# Mutating a nanobody against ribosomal protein uL29

The target is the archaeal large ribosomal subunit protein uL29.

Target sequence: MVLKASDVREMDYLERRRALVDLREELMMLYSTQTGGGVSDNPAKAKILRKQIARILTVINEEKQEQFEDEV

Starting nanobody, numbered sequentially rather than by an antibody scheme: QVQLVESGGGLVQAGGSLRLSCAASGSISRIRFMGWYRQAPGKQRELVATIHDDGSTNYADSVKGRFTISRDNAKNTVYLQMNSLKPEDTAVYYCRHIVKQNGAFSIYWGQGTQVTVSS

Here is the predicted structure of the unmutated complex.
Amino acid sequence: MVLKASDVREMDYLERRRALVDLREELMMLYSTQTGGGVSDNPAKAKILRKQIARILTVINEEKQEQFEDEV
Amino acid sequence: QVQLVESGGGLVQAGGSLRLSCAASGSISRIRFMGWYRQAPGKQRELVATIHDDGSTNYADSVKGRFTISRDNAKNTVYLQMNSLKPEDTAVYYCRHIVKQNGAFSIYWGQGTQVTVSS
């Protein structure tokens, strides 16, 4: 079960930011160890990490746009 | 697979107190975020309180000063102490956990526990 956009919208702001940092750090660690082992797990894990990062960023950006436009 | 079980709901008079508990069981890796949400009839589910793995908390404005969230990491349990209850607090209360396993965040919801505050 990977976070859907609707799940991300139900997270508070701090949860989104902390998850984003965590995922980016794990992705960076994964890339730094690719030559050292765990080869069969790396492509699927990297894809899952990137998908979650993209989904969180999409929600964050959508809410920034909505906040700005709602002031009009 | 993680299963969440709420307890502590019930009927209480306005001004009273309740303490909700939500225990997580199953294959538990790393619970990063815990929270309580509520849904009154005919309304959308709303955030009540969240607590993060570093102990920091966030509360909805409507409950600040009256509700306190806490967690016991050894028991994988989150609590919601509800004081000075009002009829407007009547809702089904859901616990929600966000768990990280194998690089993936997953969201889990409890079944809900009814809280009814009579005037």

All structures and binding outcomes here are computed predictions, not experimental measurements.

## Variant 1: I98L/A104I/F105W/S106L

In the binder's CDR3, Ile98 packs against target Met11, Ala104 grazes Ile48 and Gln52, and Ser106 hydrogen-bonds to the Met1 backbone. Phe105 rests on target Leu3, Ala19, Asp22 and Leu23.

Predicted affinity rises, making this the running best. Trp105 gives up Leu3 but hydrogen-bonds to target Asp22, which phenylalanine's ring cannot do. Leu98 adds target Glu15, Ile104 packs on Ile48, and Leu106 covers Met1 and Val2. Extra nonpolar packing probably helps, though no mutation is isolated.

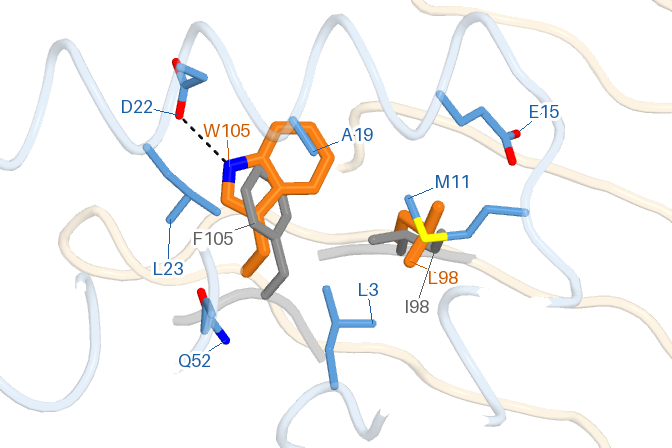
F105W and I98L near target Met11, Glu15, Asp22 and Leu23, with old side chains gray, new ones orange and target residues blue. The close-ups each come from a single predicted structure, whose polar contacts are dashed; the text follows the consensus of the predictions, so the two can differ.

## Variant 2: S56G/I104L/I107L

Binder Ser56, in CDR2, brushes target Leu14. In CDR3, Ile104 packs on target Ile48, and Ile107 on Met1, Leu3 and Asp7.

The calculation strongly disfavors this variant. Gly56 has no steady contact, Leu107 stops packing on target Met1, and binder His52 loses its contacts, while Leu104 adds target Leu49 and Gln52. These mixed changes do not readily explain so large a drop.

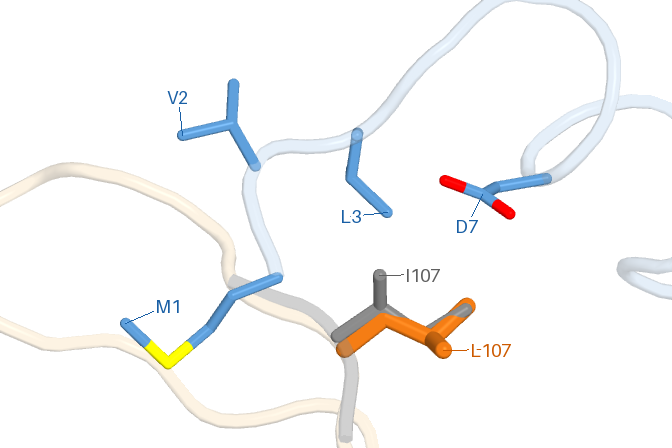
I107L beside target Met1, Val2, Leu3 and Asp7.

## Variant 3: S56I/N102D/I107A

Binder Ser56 and Ile107 are mutated again, along with CDR3's Asn102, which has a backbone hydrogen bond to target Lys45.

A stronger binder is expected, and all three mutations are carried forward. Asp102 adds a salt bridge to target Lys45, a plausible source of the gain. Ile56 only skims target Leu14 and Arg18. Ala107 keeps the backbone bond to target Met1 and the packing on Asp7, so bulk seems unnecessary there.

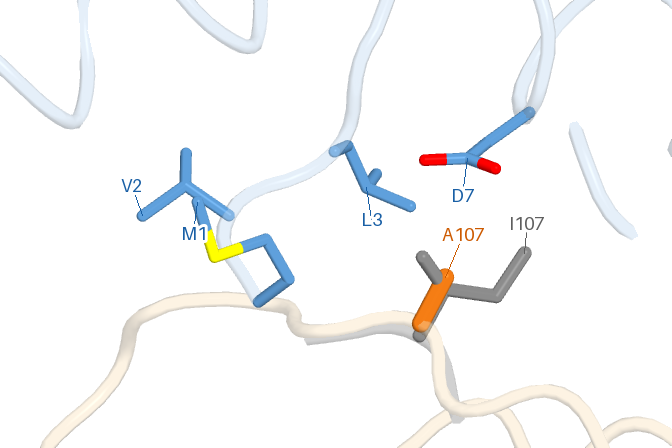
I107A beside target Met1, Val2, Leu3 and Asp7.

## Variant 4: R96W/L98H/W105L

In CDR3, Arg96 forms a salt bridge with target Glu15, Leu98 packs on Met11, and Trp105 covers Ala19, Asp22 and Leu23.

Predicted affinity falls sharply. Trp96 packs on target Glu10 and His98 hydrogen-bonds to it, but position 96 no longer pairs with Glu15. Leu105 touches target Leu3 and Leu23 while abandoning Ala19 and Asp22. Losing both arginine and the aromatic ring probably outweighs the new contacts.

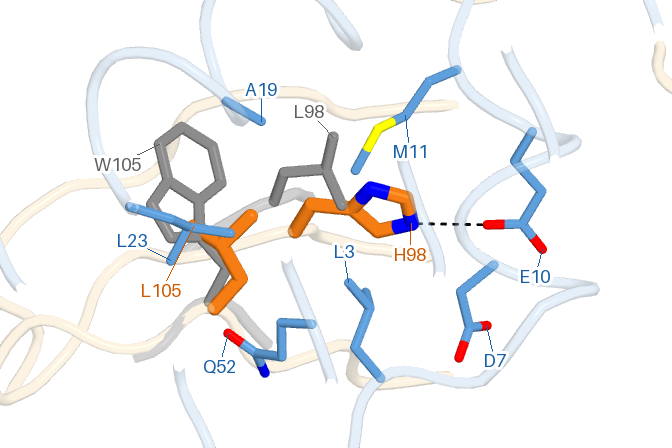
W105L and L98H with target Glu10, Met11, Ala19 and Leu23.

## Variant 5: H52S/W105Y/L106V

Binder His52, in CDR2, packs on target Leu14 and Glu15 and hydrogen-bonds to Arg18. Trp105 donates a hydrogen bond to target Asp22, and Leu106 covers Met1 and Val2.

Predicted affinity hardly moves, so variant 3 remains the running best. Tyr105 reproduces tryptophan's contacts, suggesting that another aromatic donor can serve. Ser52 barely reaches the target and Val106 loses target Val2, without evident net cost.

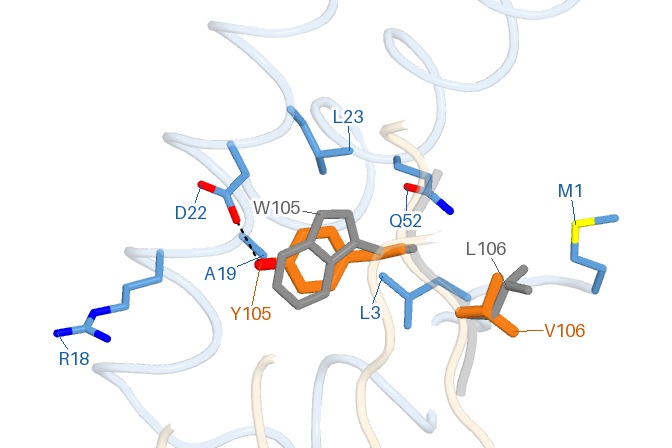
W105Y and L106V near target Met1, Ala19, Asp22 and Leu23.

## Variant 6: H52D/I104P/W105F

Binder His52 contacts target Leu14, Glu15 and Arg18, Ile104 sits on Ile48, and Trp105 lies against Asp22 and its neighbors.

This is expected to be a much weaker binder, and its pose is too uncertain to read contacts from. Proline may distort CDR3, or Asp52 may be repelled by target Glu15.

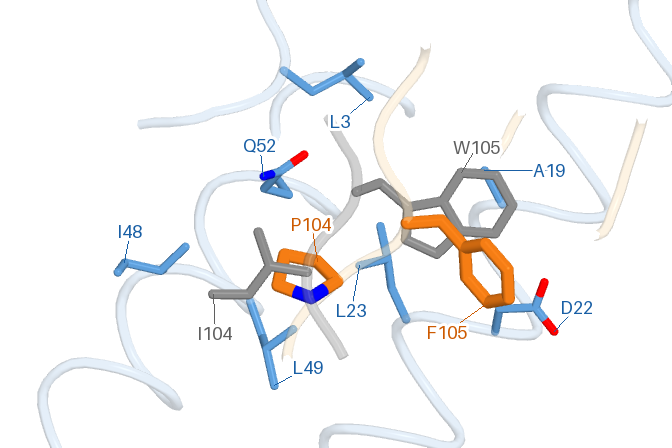
W105F and I104P with target Asp22, Leu23, Ile48 and Gln52.

## Variant 7: R32K/V99T/K100Y

CDR1's Arg32 forms a salt bridge with target Asp22. In CDR3, Val99 has no steady contact, while Lys100 pairs with target Asp22 and Glu26.

The calculation finds little difference, and the running best stays. Lys32 keeps the bridge but lies near positively charged target Arg18, and Thr99 makes no lasting contact. Tyr100 packs on target Asp22 and hydrogen-bonds to its backbone, perhaps offsetting the lost salt bridges.

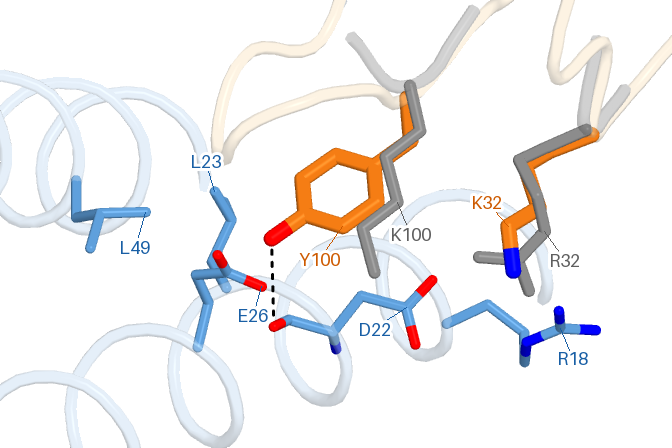
K100Y and R32K near target Arg18, Asp22 and Glu26.

## Variant 8: H52S/V99T/K100Y

The same two CDR3 mutations now accompany replacement of binder His52, which touches target Leu14, Glu15 and Arg18.

The calculation favors this combination, which becomes the running best. Tyr100 packs on target Asp22 and Leu23 and hydrogen-bonds to Glu26 and the Asp22 backbone. Ser52 and Thr99 have no steady contacts, but binder Phe33 gains target Leu14. Each mutation appeared earlier in a neutral variant, so the benefit seems to depend on context.

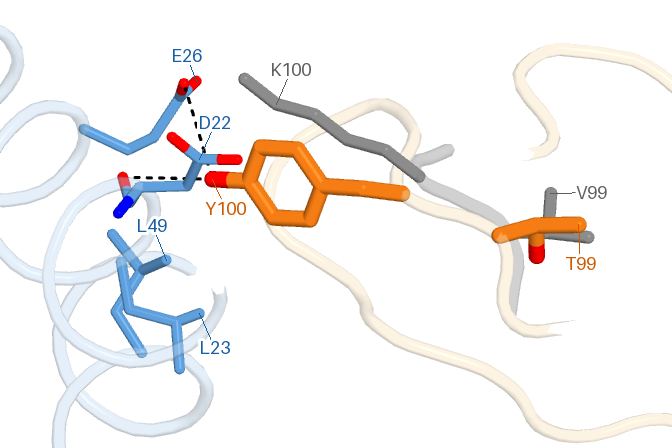
K100Y and V99T with target Asp22, Leu23, Glu26 and Leu49.

## Variant 9: R96K/I104N/W105F

Binder Arg96 pairs with target Glu15, and Ile104 now touches the target only lightly. Trp105 spans target Leu3, Arg18, Ala19, Asp22 and Leu23, with backbone bonds to Leu3 and Gln52.

Predicted affinity drops steeply. Lys96 preserves the salt bridge and Asn104 remains peripheral, but Phe105 loses target Arg18 and both backbone bonds, and binder Thr50 lets go of target Asp12 and Glu15. Matching charge and aromatic character is apparently insufficient.

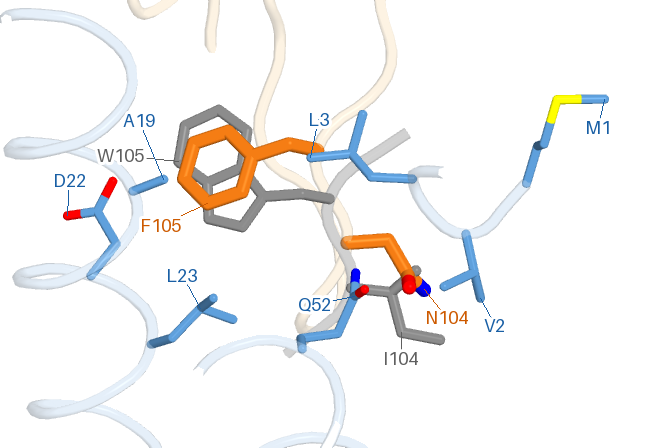
W105F and I104N near target Leu3, Asp22, Leu23 and Gln52.

## Variant 10: F33A/G103K/I104T/L106F

CDR1's Phe33 covers target Leu14, Glu15 and Arg18. In CDR3, Gly103 has a backbone bond to target Gln52, Ile104 is peripheral, and Leu106 packs on Met1 and Val2.

A far weaker binder is predicted. Ala33 retains only target Glu15. Lys103 pairs with target Glu26 but approaches the like-charged Lys45, and binder Tyr100 loses its hydrogen bonds. Thr104 and Phe106 both pack on target Val2. Removing the ring at 33 and crowding 103 are both plausible costs.

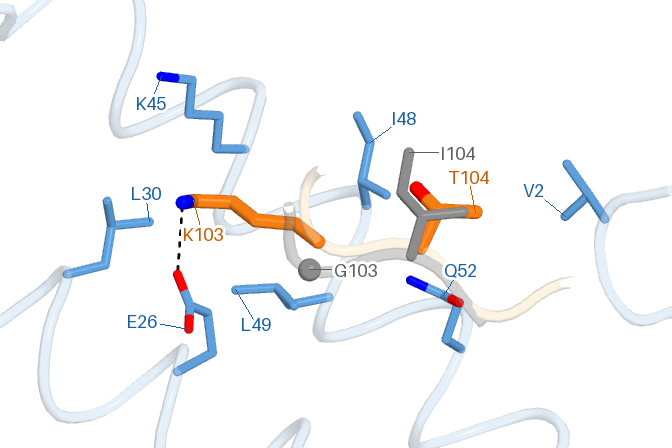
G103K and I104T with target Val2, Glu26, Lys45 and Leu49.

## Variant 11: R96Q/G103W/W105I

In CDR3, Arg96 pairs with target Glu15, Gly103 bonds to Gln52, and Trp105 packs broadly around Ala19 and Leu23.

The variant is heavily disfavored by the calculation, with no reliable pose. Lost charge, added bulk at 103 or the missing ring at 105 could each be responsible.

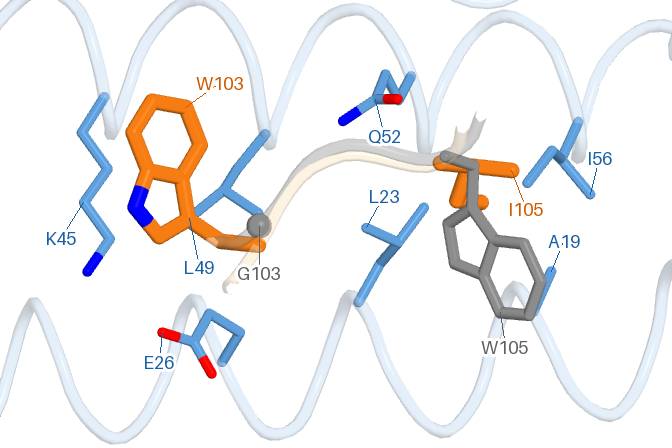
W105I and G103W near target Ala19, Leu23, Glu26 and Gln52.

## Variant 12: I56G/R96E/L98F

Binder Ile56 now packs on target Leu14, Arg96 pairs with Glu15, and Leu98 touches Met11 and Glu15.

Predicted affinity falls a long way, and the binder's placement is uncertain. Glu96 would face target Glu15 with the same charge, so repulsion is a reasonable suspect.

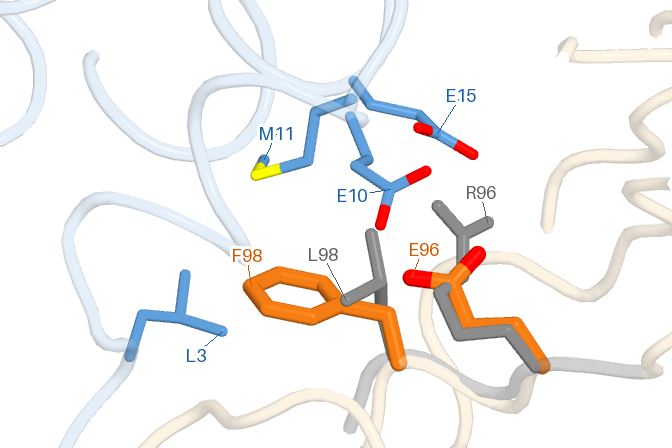
L98F and R96E laid onto the earlier design's pose, with target Glu10, Met11 and Glu15.

## Variant 13: R32Q/F33I/D54E

In CDR1, Arg32 lies near target Arg18, and Phe33 covers Leu14, Glu15 and Arg18. CDR2's Asp54 just reaches target Arg18.

Much weaker binding is expected. Gln32 and Glu54 merely graze target Arg18, Ile33 keeps only Glu15, and binder Thr50 and Ile56 lose contacts. Relieving the like-charge pairing apparently cannot make up for thinner packing on this helix.

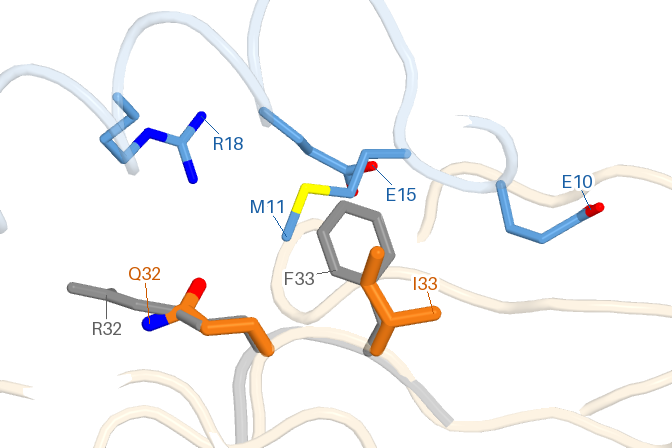
F33I and R32Q near target Glu15 and Arg18, with the old binder laid onto the new pose.

## Variant 14: D54Q/D102R/I104N/L106W

Binder Asp54, Asp102 and Ile104 lightly touch target Arg18, Lys45 and Ile48, respectively. Leu106 packs on target Met1 and Val2.

The calculation goes strongly against this variant. Trp106 keeps both partners, Gln54 has none, Arg102 and Asn104 stay marginal, and binder Ile56 leaves target Leu14. The contacts explain little, although both lost acids lay near positive target residues.

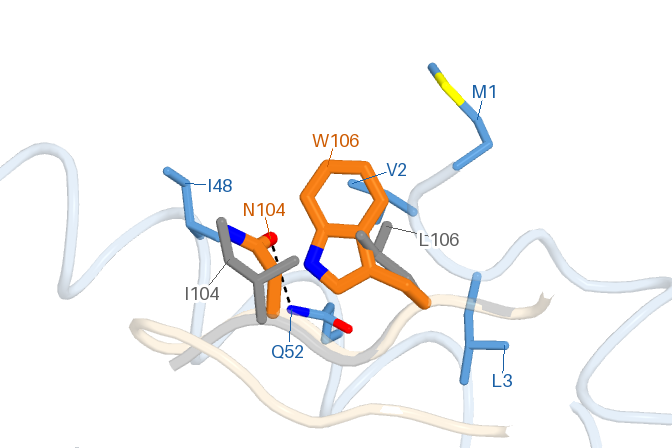
L106W and I104N with target Met1, Val2, Ile48 and Gln52.

## Variant 15: F33W/Y100R/G103D/L106Y

Binder Phe33 covers target Leu14, Glu15 and Arg18, while Tyr100 engages Asp22, Leu23 and Glu26. Gly103 bonds to target Gln52, and Leu106 rests on Met1 and Val2.

Predicted affinity falls markedly. Arg100 forms salt bridges with target Asp22 and Glu26 but loses tyrosine's packing. Asp103 pairs with target Lys45 yet sits near the like-charged Glu26. Trp33 loses target Leu14, while Tyr106 keeps leucine's partners. New salt bridges seem a poor exchange for fit.

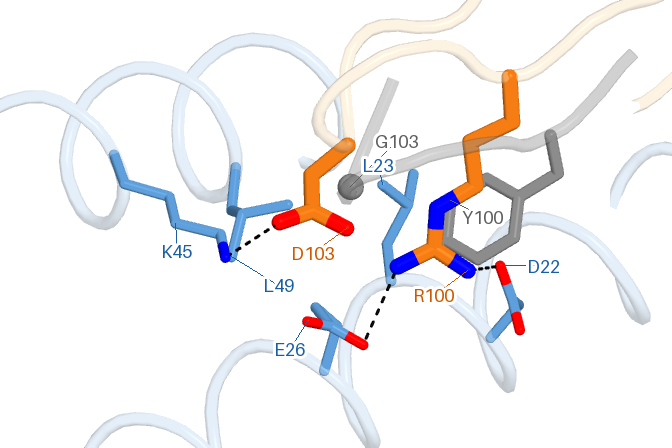
G103D and Y100R near target Asp22, Glu26 and Lys45.

## Variant 16: F33V/D53E/N58K

Binder Phe33 packs around target Glu15. In CDR2, Asp53 pairs with target Arg18 and Asn58 hydrogen-bonds to Asp12.

This is expected to bind far more weakly, and no dependable pose emerges. Changing three contacts to one stretch of the target may leave it poorly anchored.

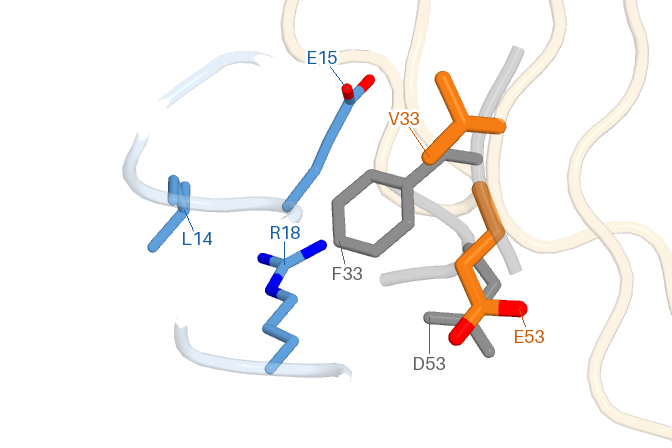
F33V and D53E with target Leu14, Glu15 and Arg18.

## Variant 17: L98V/D102S/G103S

In CDR3, Leu98 packs on target Met11 and Glu15, Asp102 skims Lys45, and Gly103 bonds to Gln52.

The calculation strongly disfavors these modest changes and cannot place the binder confidently. The loop may need glycine's backbone freedom at 103, though the other mutations could matter too.

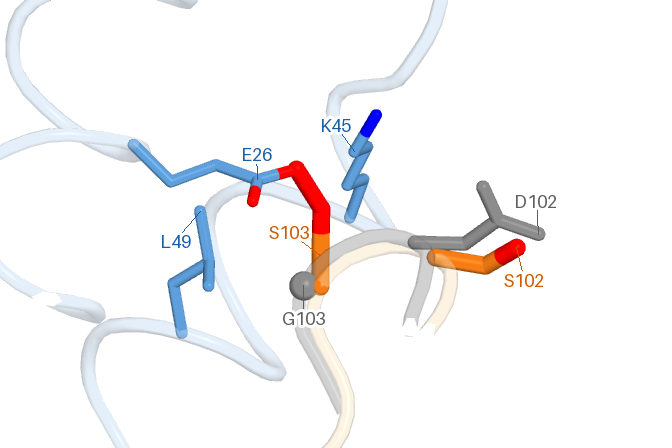
G103S and D102S near target Glu26, Lys45 and Leu49.

## Variant 18: F33W/R96G/Y100W

Binder Phe33 and Arg96 both contact target Glu15, while Tyr100 engages Asp22, Leu23 and Glu26.

Predicted affinity drops greatly, and the pose is unresolved. Glycine cannot form the salt bridge, and the larger rings may not fit.

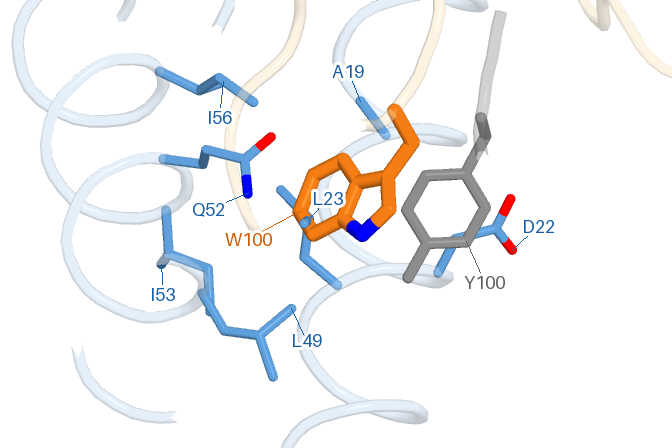
Y100W laid onto the earlier design's pose, with target Ala19, Asp22, Leu23 and Leu49.

## What the predictions favor

Variant 8 is the overall best, combining the mutations of variants 1, 3 and 8. It has a confidently modelled interface and much higher predicted affinity than the start.

Final sequence: QVQLVESGGGLVQAGGSLRLSCAASGSISRIRFMGWYRQAPGKQRELVATISDDGITNYADSVKGRFTISRDNAKNTVYLQMNSLKPEDTAVYYCRHLTYQDGIWLAYWGQGTQVTVSS

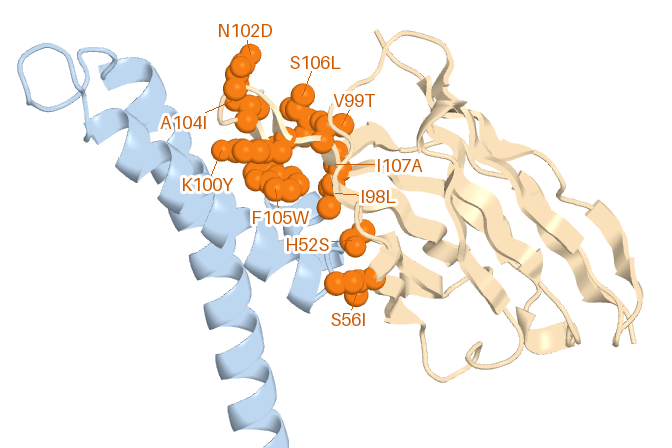
The final complex, with the target pale blue, the binder pale orange and side chains that differ from the start as orange spheres.

The predictions favor aromatic packing along the target helix running from Leu14 to Glu26. Binder Phe33 covers its early part, while Tyr100 and Trp105 share target Asp22 and Leu23. Tyrosine also appears tolerated at 105. Binder Leu98 and Leu106 supply nonpolar contacts to target Met11 and the N-terminus, while small residues suffice at 52 and 107.

Polar contacts complete the modelled interface: binder Arg96 with target Glu15, Asp53 with Arg18, Thr50 and Asn58 with Asp12, and framework Tyr37, Arg45 and Trp109 around target Glu10 and Asp7.

The calculations argue against replacing binder Phe33, Arg96 or Gly103, putting an aliphatic residue at 105, or placing a charge at 103, between the target's oppositely charged Glu26 and Lys45. Every such variant carries other mutations too, so these are patterns rather than isolated effects.